Q: What is the target?

A: A bacterial protein with an ArsR-type helix-turn-helix domain, a fold that typically binds DNA. The binder is a nanobody.

Q: Here is the target: MEDLDDVAAAIADPVRREILEVLRDRPLAARRIAERFPISRPAVSRHLRVLRECGLVHDTLTGRERLYRLDRAPFGELRAWLDRFAEPEPARQAETDDWGRRFDALETEVHRTRRDRHRGGTVPHRQEDTA

And the starting nanobody: QVQLQESGGGLVQSGGSLRLSCAASRNISSLNSIGWYRQAPGNQRELVASILILGLAAYVDSVKGRFTISRDIAENTVYLQMNSLNPEDTAVYYCKGDTYGKYSDYDYWGKGTQVTVSS

Modelled complex:
């Protein structure tokens, strides 16, 4: 419950949601994150601290710079809670797990349970891109 | 490659308004951000306003309340409505888009459009 409250509070802020989007594909140093926002460097650091305190972001020293990385694990309780309100899916039953898998982490998903395979389609998907 | 083309610059009296447009050659919703920078003579290029990937608009303090950035995804166009202009807003305005990849970032710049605000 604390994790759910902390995560919900952290993502209620629009700037913090954008920071999470910036970190989706790879870790970045704080200055690279701050280049995207017309706010002060201390304000970016404050946002990163909030994200770190709820576990959504971790920082590690890699070489000579400190990099911030997204950790999706704290979303677990929120995701589970949201799933209690999901609409039943009457028609297209055979949603395949493979597309929702987001093979980004396959090499060492030492954590994740592959069992969480269904609605991973949170990605603002494909539709608008017409790709 | 994303090509960006600005339009809408010109000469305007102090207190006036201009609307800049930036037409993109590709779907702008696939950019991590798209926005406007400006460069006055003798100065470095500075951020003015941008729209981030989730649609949050961000502004430098000196233009808040006077400038509004917006986008039209169907037309692949970003706009900068500039109100209450003053001579300090005189600059070349550039549209910039960027993407983040797993291995590298890419920046795309327009050629710029001149805005001149006279007293």
């Amino acid at each position: 419950m604390e994790d759910l409250d902390d995560v919900a509070a952290a993502i209620a802020d629009p700037v913090r949601r954008e920071i999470l989007e910036v970190l989706r594909d790879r870790p970045l140093a704080a200055r690279r994150i701050a280049e995207r926002f017309p706010i002060s460097r201390p304000a970016v650091s404050r946002h990163l601290r909030v994200l770190r305190e709820c576990g959504l972001v971790h920082d590690t020293l890699t070489g000579r710079e400190r990099l911030y990385r997204l950790d999706r694990a704290p979303f677990g309780e929120l995701r589970a809670w949201l799933d209690r309100f999901a609409e039943p899916e009457p028609a297209r039953q055979a949603e395949t797990d493979d597309w929702g898998r987001r093979f980004d982490a396959l090499e060492t998903e030492v954590h994740r349970t592959r069992r969480d395979r269904h609605r991973g389609g949170t990605v603002p998907h494909r539709q608008e891109d017409t790709a | 490659q994303v090509q960006l083309q600005e339009s809408g610059g010109g000469l305007v009296q102090s207190g006036g308004s201009l609307r800049l447009s930036c037409a993109a050659s590709r779907n702008i919703s696939s950019l991590n951000s798209i926005g406007w920078y400006r460069q006055a003579p003798g100065n470095q290029r500075e951020l003015v306003a941008s729209i981030l990937i989730l649609g949050l608009a961000a502004y430098v303090d000196s233009v808040k309340g006077r400038f509004t950035i917006s986008r039209d995804i169907a037309e692949n166009t970003v706009y900068l409505q500039m109100n209450s202009l003053n001579p300090e807003d005189t600059a070349v305005y550039y549209c910039k888009g960027d993407t983040y990849g797993k291995y590298s970032d890419y920046d795309y710049w327009g050629k710029g459009t001149q805005v001149t605000v006279s007293s």

Where do they meet?

A: The nanobody's CDR2 covers the target's helical Pro14, Val15, Arg17, Glu18 and Glu21, plus loop residues Phe37 and Pro38. CDR3 reaches the target's Val22, Arg26, Arg32 and Arg36. Numbering is sequential along each chain. All structures and binding changes here come from computation, not measurement.

Q: Round 1 introduces Leu54Gln and Leu56Ile in the nanobody's CDR2. Leu54 lies against the target's Arg17, Glu18 and Glu21, and Leu56 against Pro14, Val15 and Glu18. Both backbones hydrogen-bond to Glu18. What happens to binding?

A: Predicted binding falls sharply, and no reliable pose emerges. Added polarity at 54 or altered branching at 56 could be responsible. The starting design remains the current lead.

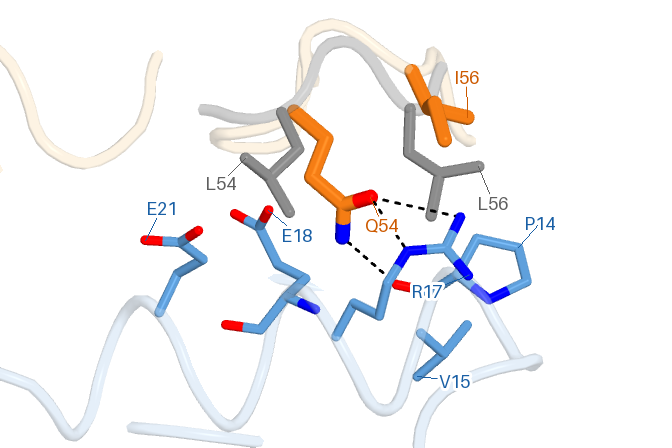
Leu54Gln and Leu56Ile by the target's Pro14, Val15, Arg17, Glu18 and Glu21, with old side chains gray, new ones orange and target residues blue. In every panel, a dashed line is a polar contact in that particular model; the discussion ignores those that don't recur across predictions.

Q: Round 2 combines Asn32Phe in CDR1, Leu52Tyr in CDR2 and Tyr103Met in CDR3. Asn32 has no steady contact, Leu52 touches the target's Glu18 and Phe37, and Tyr103's backbone bonds to Arg26. Is predicted binding stronger or weaker?

A: Predicted to be stronger, in a different pose, and this becomes the current lead. Phe32 rests on the target's Glu21, Val22 and Arg36. Tyr52 keeps leucine's partners and adds Arg36, hydrogen-bonding to its backbone, while Met103 makes no steady contact. The rings plausibly cover more surface, though no mutation is tested alone.

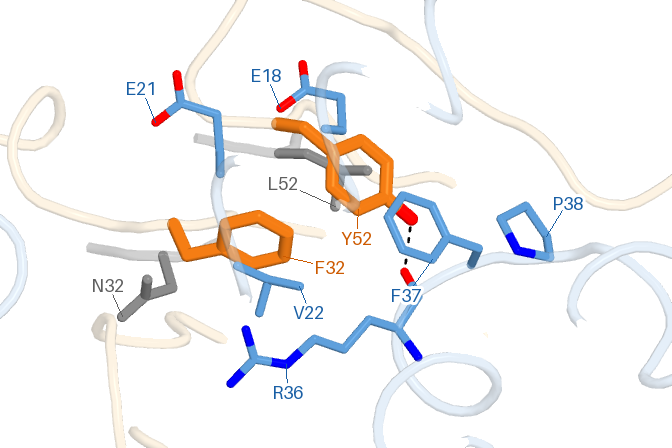
Leu52Tyr and Asn32Phe with the target's Glu18, Glu21, Val22, Arg36, Phe37 and Pro38.

Q: Round 3 makes Thr99Tyr and Gly101Asn, at CDR3 positions without steady target contact. Does that cost anything?

A: Yes, predicted binding drops. Tyr99 only grazes the target's Arg36, and Asn101 brushes Asp25 and Arg26. The pose shifts and the nanobody's Tyr100 leaves Val22, so the bulk may displace more than it adds.

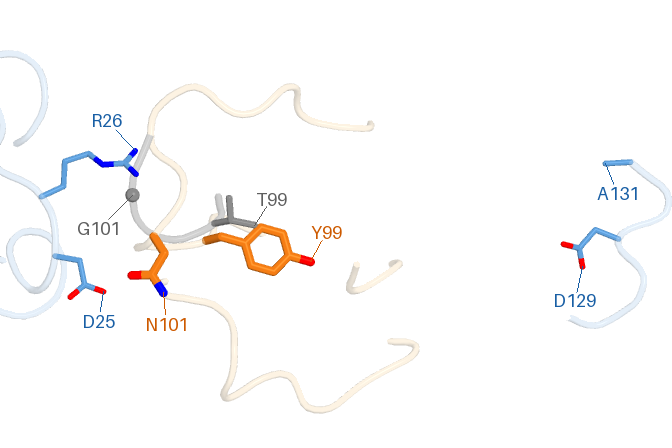
Gly101Asn and Thr99Tyr with the target's Asp25, Arg26, Asp129 and Ala131.

Q: Round 4 brings Leu54Arg, Asp98Gln and Gly101Glu. Leu54 sits on the target's Arg17, Glu18 and Glu21. In CDR3, Asp98 forms a salt bridge with Arg36 and Gly101 has no steady partner. Is this variant predicted to bind less well than the current lead?

A: Yes, much weaker binding is predicted, with no dependable pose. Losing leucine's packing or aspartate's charge could each explain it.

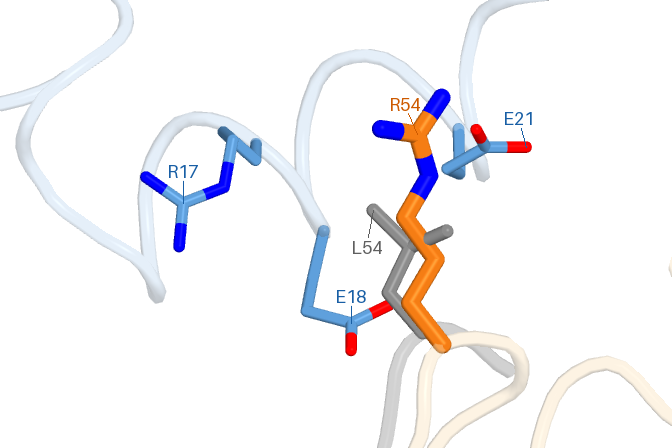
Leu54Arg, laid onto the earlier pose, by the target's Arg17, Glu18 and Glu21.

Q: Round 5 pairs Leu54Asp, at that same spot, with Lys102Arg, where the CDR3 lysine lacks steady contact. Should these be avoided?

A: As a pair, yes: predicted binding plunges and the pose is unresolved. Aspartate would put negative charge near the target's Glu18 and Glu21, but glutamine and arginine variants also fare badly, suggesting that losing leucine is the shared problem.

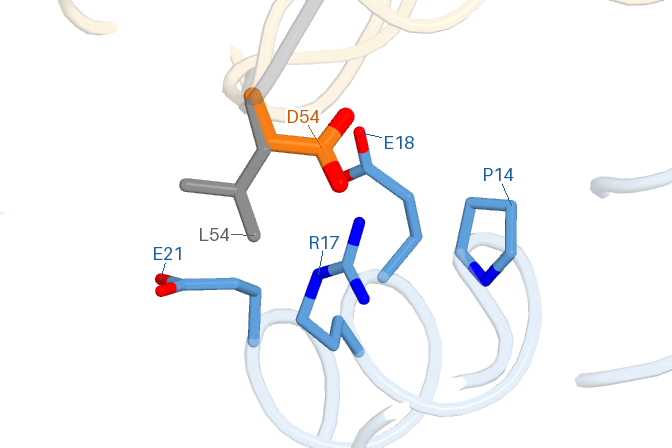
Leu54Asp, laid onto the earlier pose, by the target's Pro14, Arg17, Glu18 and Glu21.

Q: Round 6 introduces Ser30His in CDR1, Leu56Asn and Lys102Asp. Of the old residues, only Leu56 steadily touches the target, at Pro14, Val15 and Glu18. What happens?

A: Predicted binding decreases. Asn56 retains Pro14 and hydrogen-bonds to Glu18 but misses Val15. His30 finds no steady partner, and Asp102 skims Arg36. As the pose shifts, the nanobody's Asp98 loses its bridge to Arg36. Either loss might matter.

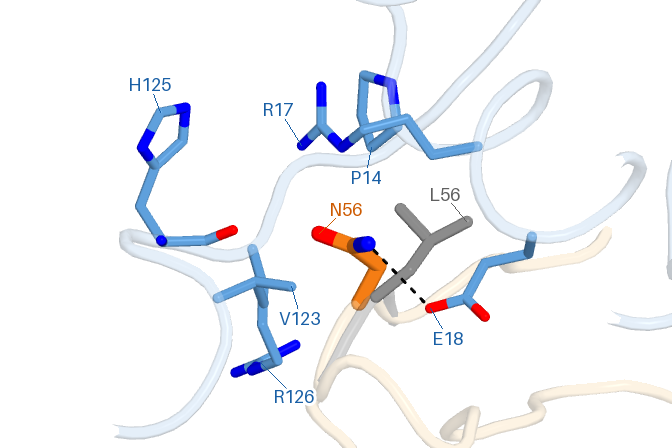
Leu56Asn, with the old binder laid onto the new pose, and the target's Pro14, Arg17, Glu18, Val123, His125 and Arg126.

Q: Round 7 makes Tyr100Val and Gly101Thr in CDR3. Tyr100 rests on the target's Val22, and Gly101 has no steady contact. Are they predicted to strengthen or weaken binding?

A: They are predicted to strengthen it, and both carry forward. Val100 packs against the target's Arg26, while Thr101 lightly touches Asp25 and Arg26. In the shifted pose, the nanobody's Met103 backbone bonds to Arg26, and Asp105 gains salt bridges with Arg32 and Arg36. The loop probably sits better against these arginines.

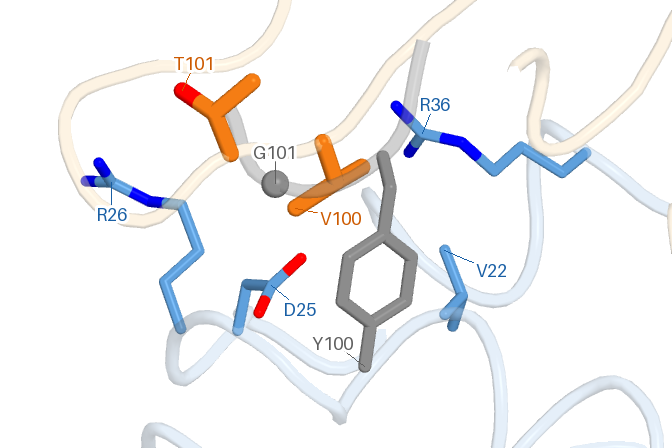
Tyr100Val and Gly101Thr, with the old binder laid onto the new pose, and the target's Val22, Asp25, Arg26 and Arg36.

Q: Round 8 is Asp105Glu, changing the CDR3 residue that bridges to the target's Arg32 and Arg36. Is there a cost?

A: No, it gains predicted binding and joins the current lead. With a shift in pose, Glu105 keeps both bridges and also contacts the target's Leu28. Its extra methylene likely supplies reach and packing while preserving the charge.

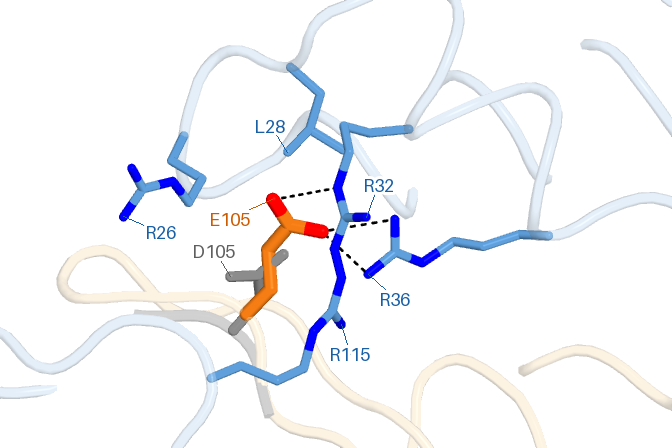
Asp105Glu, with the old binder laid onto the new pose, and the target's Arg26, Leu28, Arg32, Arg36 and Arg115.

Q: Round 9 is Leu54Asn alone, replacing the leucine on the target's Arg17, Glu18 and Glu21. Is it expected to bind less well?

A: Yes, far weaker binding is predicted, with no credible pose. Asparagine is roughly leucine's size but polar. The inference is that this spot wants a nonpolar group against the hydrocarbon stems of those charged residues.

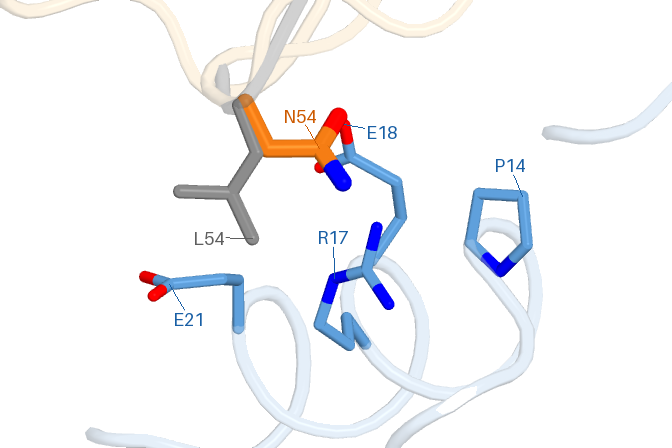
Leu54Asn, laid onto the earlier pose, by the target's Pro14, Arg17, Glu18 and Glu21.

Q: Round 10 combines Ala58Met in CDR2 and Ser104Gly in CDR3. Ala58 touches the target's Pro38, and Ser104 grazes Arg26. Should they be avoided?

A: No, they boost predicted binding, and both are kept. Met58 spans the target's Val15 and Pro38, while Gly104 still grazes Arg26. The pose shifts: the nanobody's Asp98 gains packing on Arg36, Leu47 leaves Phe37, and Gly55 loses its backbone bond to Glu18. Methionine may fill out the nonpolar patch, though glycine's flexibility could contribute.

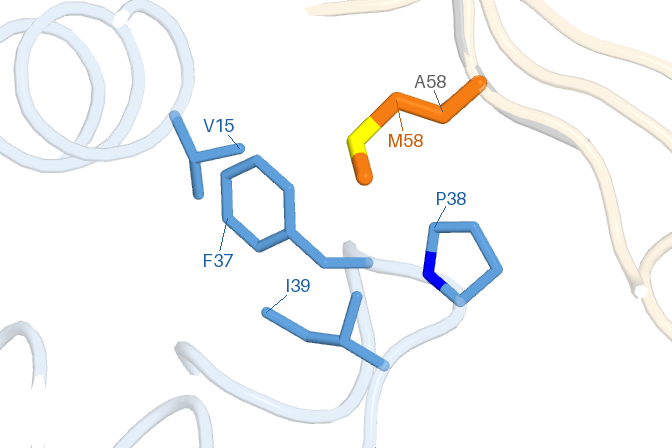
Ala58Met, with the old binder laid onto the new pose, and the target's Val15, Phe37, Pro38 and Ile39.

Q: Round 11 introduces Leu56Trp, where leucine covers the target's Pro14, Val15 and Glu18. What happens to binding?

A: The prediction is a large decrease. Trp56 keeps those contacts and adds Phe37, and the nanobody's Glu105 gains packing on Arg36. However, Met58 loses Val15 and Asp98 no longer packs against Arg36. The big ring may crowd its neighbors.

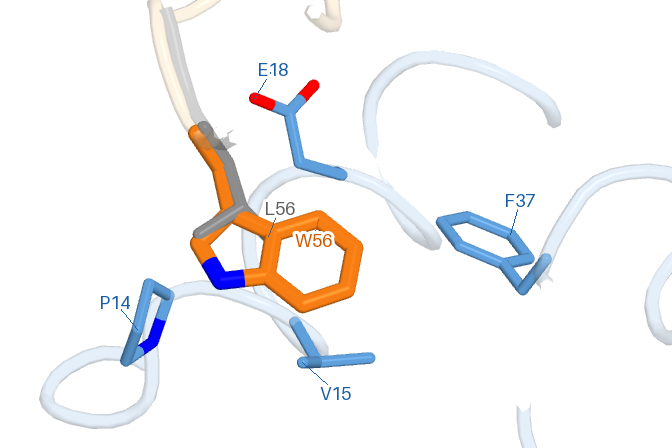
Leu56Trp with the target's Pro14, Val15, Glu18 and Phe37.

Q: Round 12 pairs Leu56Lys, on that same patch, with Lys102Gly. Lys102 now lies against the target's Asp25, its backbone bonded to Arg26. Is modelled binding stronger or weaker?

A: Predicted to be weaker. Lys56 keeps Pro14 and Glu18 but loses Val15, and Gly102 keeps only the backbone bond. The nanobody's Gly55 regains its bond to Glu18, while Asp98 loses packing on Arg36. Reduced packing is a plausible cause.

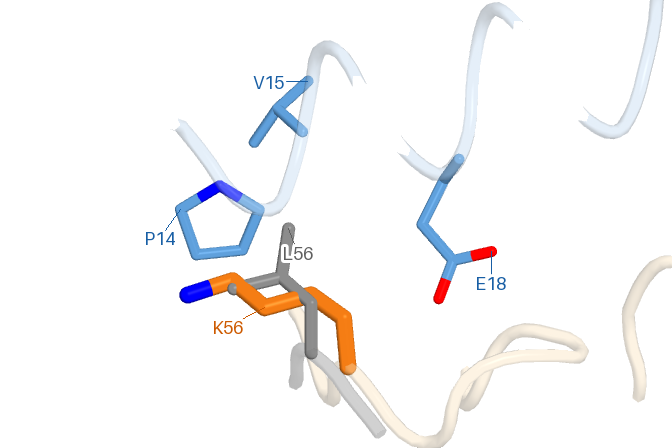
Leu56Lys with the target's Pro14, Val15 and Glu18.

Q: Round 13 is Thr101Lys, where the CDR3 threonine just brushes the target's Asp25 and Arg26. Does it cost anything?

A: Yes, predicted binding declines. Lys101 grazes only Arg26, and the pose shifts. The nanobody loses Asp98's packing on Arg36, Lys102's bond to Arg26 and Glu105's contact with Leu28. Positive charge near the arginines may unsettle the loop.

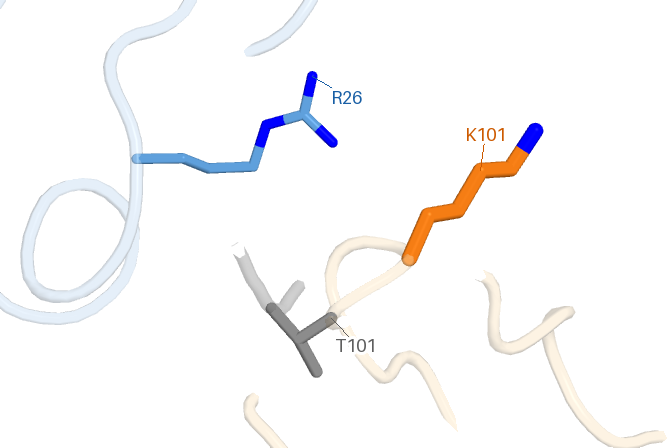
Thr101Lys, with the old binder laid onto the new pose, beside the target's Arg26.

Q: Round 14 is Val100Lys, replacing the CDR3 valine against the target's Arg26. Would predicted binding fall below that of the current lead?

A: Yes, a steep drop is predicted. Lys100 lands near the target's Arg24, and the same CDR3 contacts vanish as in round 13. Repulsion and lost packing are likely causes.

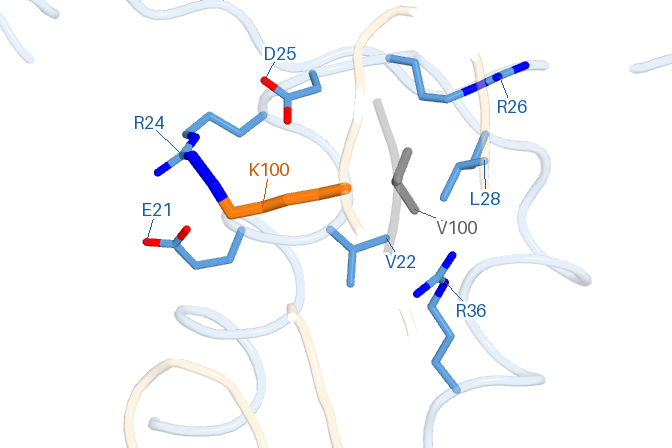
Val100Lys with the target's Glu21, Val22, Arg24, Asp25, Arg26, Leu28 and Arg36.

Q: Round 15 is Leu56Tyr, again at the leucine over the target's Pro14, Val15 and Glu18. Should it be avoided?

A: Yes, predicted binding drops. Tyr56 keeps the same partners and backbone bond, so the contacts don't explain the loss.

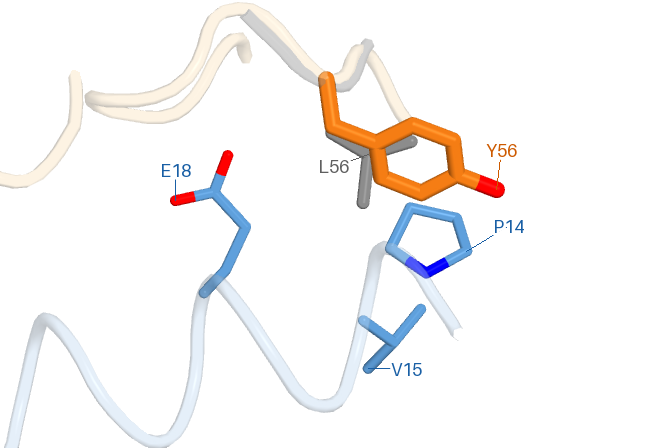
Leu56Tyr, with the old binder laid onto the new pose, and the target's Pro14, Val15 and Glu18.

Q: Which design is best overall?

A: The round 10 design, carrying Asn32Phe, Leu52Tyr, Ala58Met, Tyr100Val, Gly101Thr, Tyr103Met, Ser104Gly and Asp105Glu. It is predicted to bind far better than the start, with a confidently modelled interface.

Its sequence is: QVQLQESGGGLVQSGGSLRLSCAASRNISSLFSIGWYRQAPGNQRELVASIYILGLAMYVDSVKGRFTISRDIAENTVYLQMNSLNPEDTAVYYCKGDTVTKMGEYDYWGKGTQVTVSS

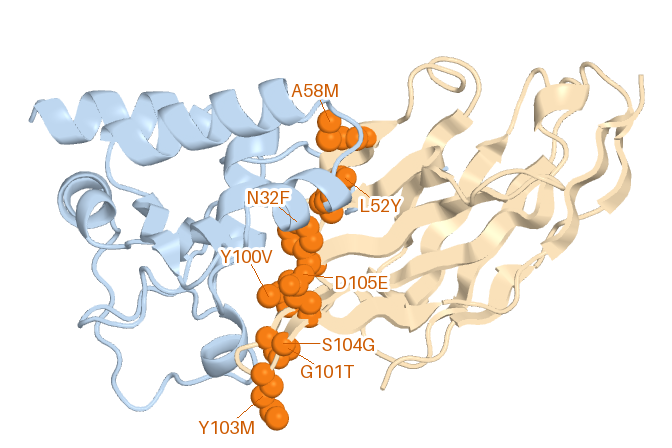
The final complex, target pale blue and nanobody pale orange, with side chains that differ from the start as orange spheres.

Q: What does this target want from a binder?

A: The predictions favor leucine at nanobody position 54, against the target's Arg17, Glu18 and Glu21, and at 56, over Pro14 and Val15. They favor aromatic Phe32 and Tyr52 around the target's Arg36 and Phe37, Met58 across Val15 and Pro38, and compact Val100 against Arg26, although these all arrive with other mutations.

Acidic side chains at 98 and 105 suit the target's Arg36 and Arg32, with glutamate preferred at 105. Nanobody framework residues Leu47 and Arg71 also meet the target's Pro38 and Asp129, but their importance is untested.

The predictions argue against polar or charged residues at 54, large rings and probably polar residues at 56, and lysine at 100 or 101.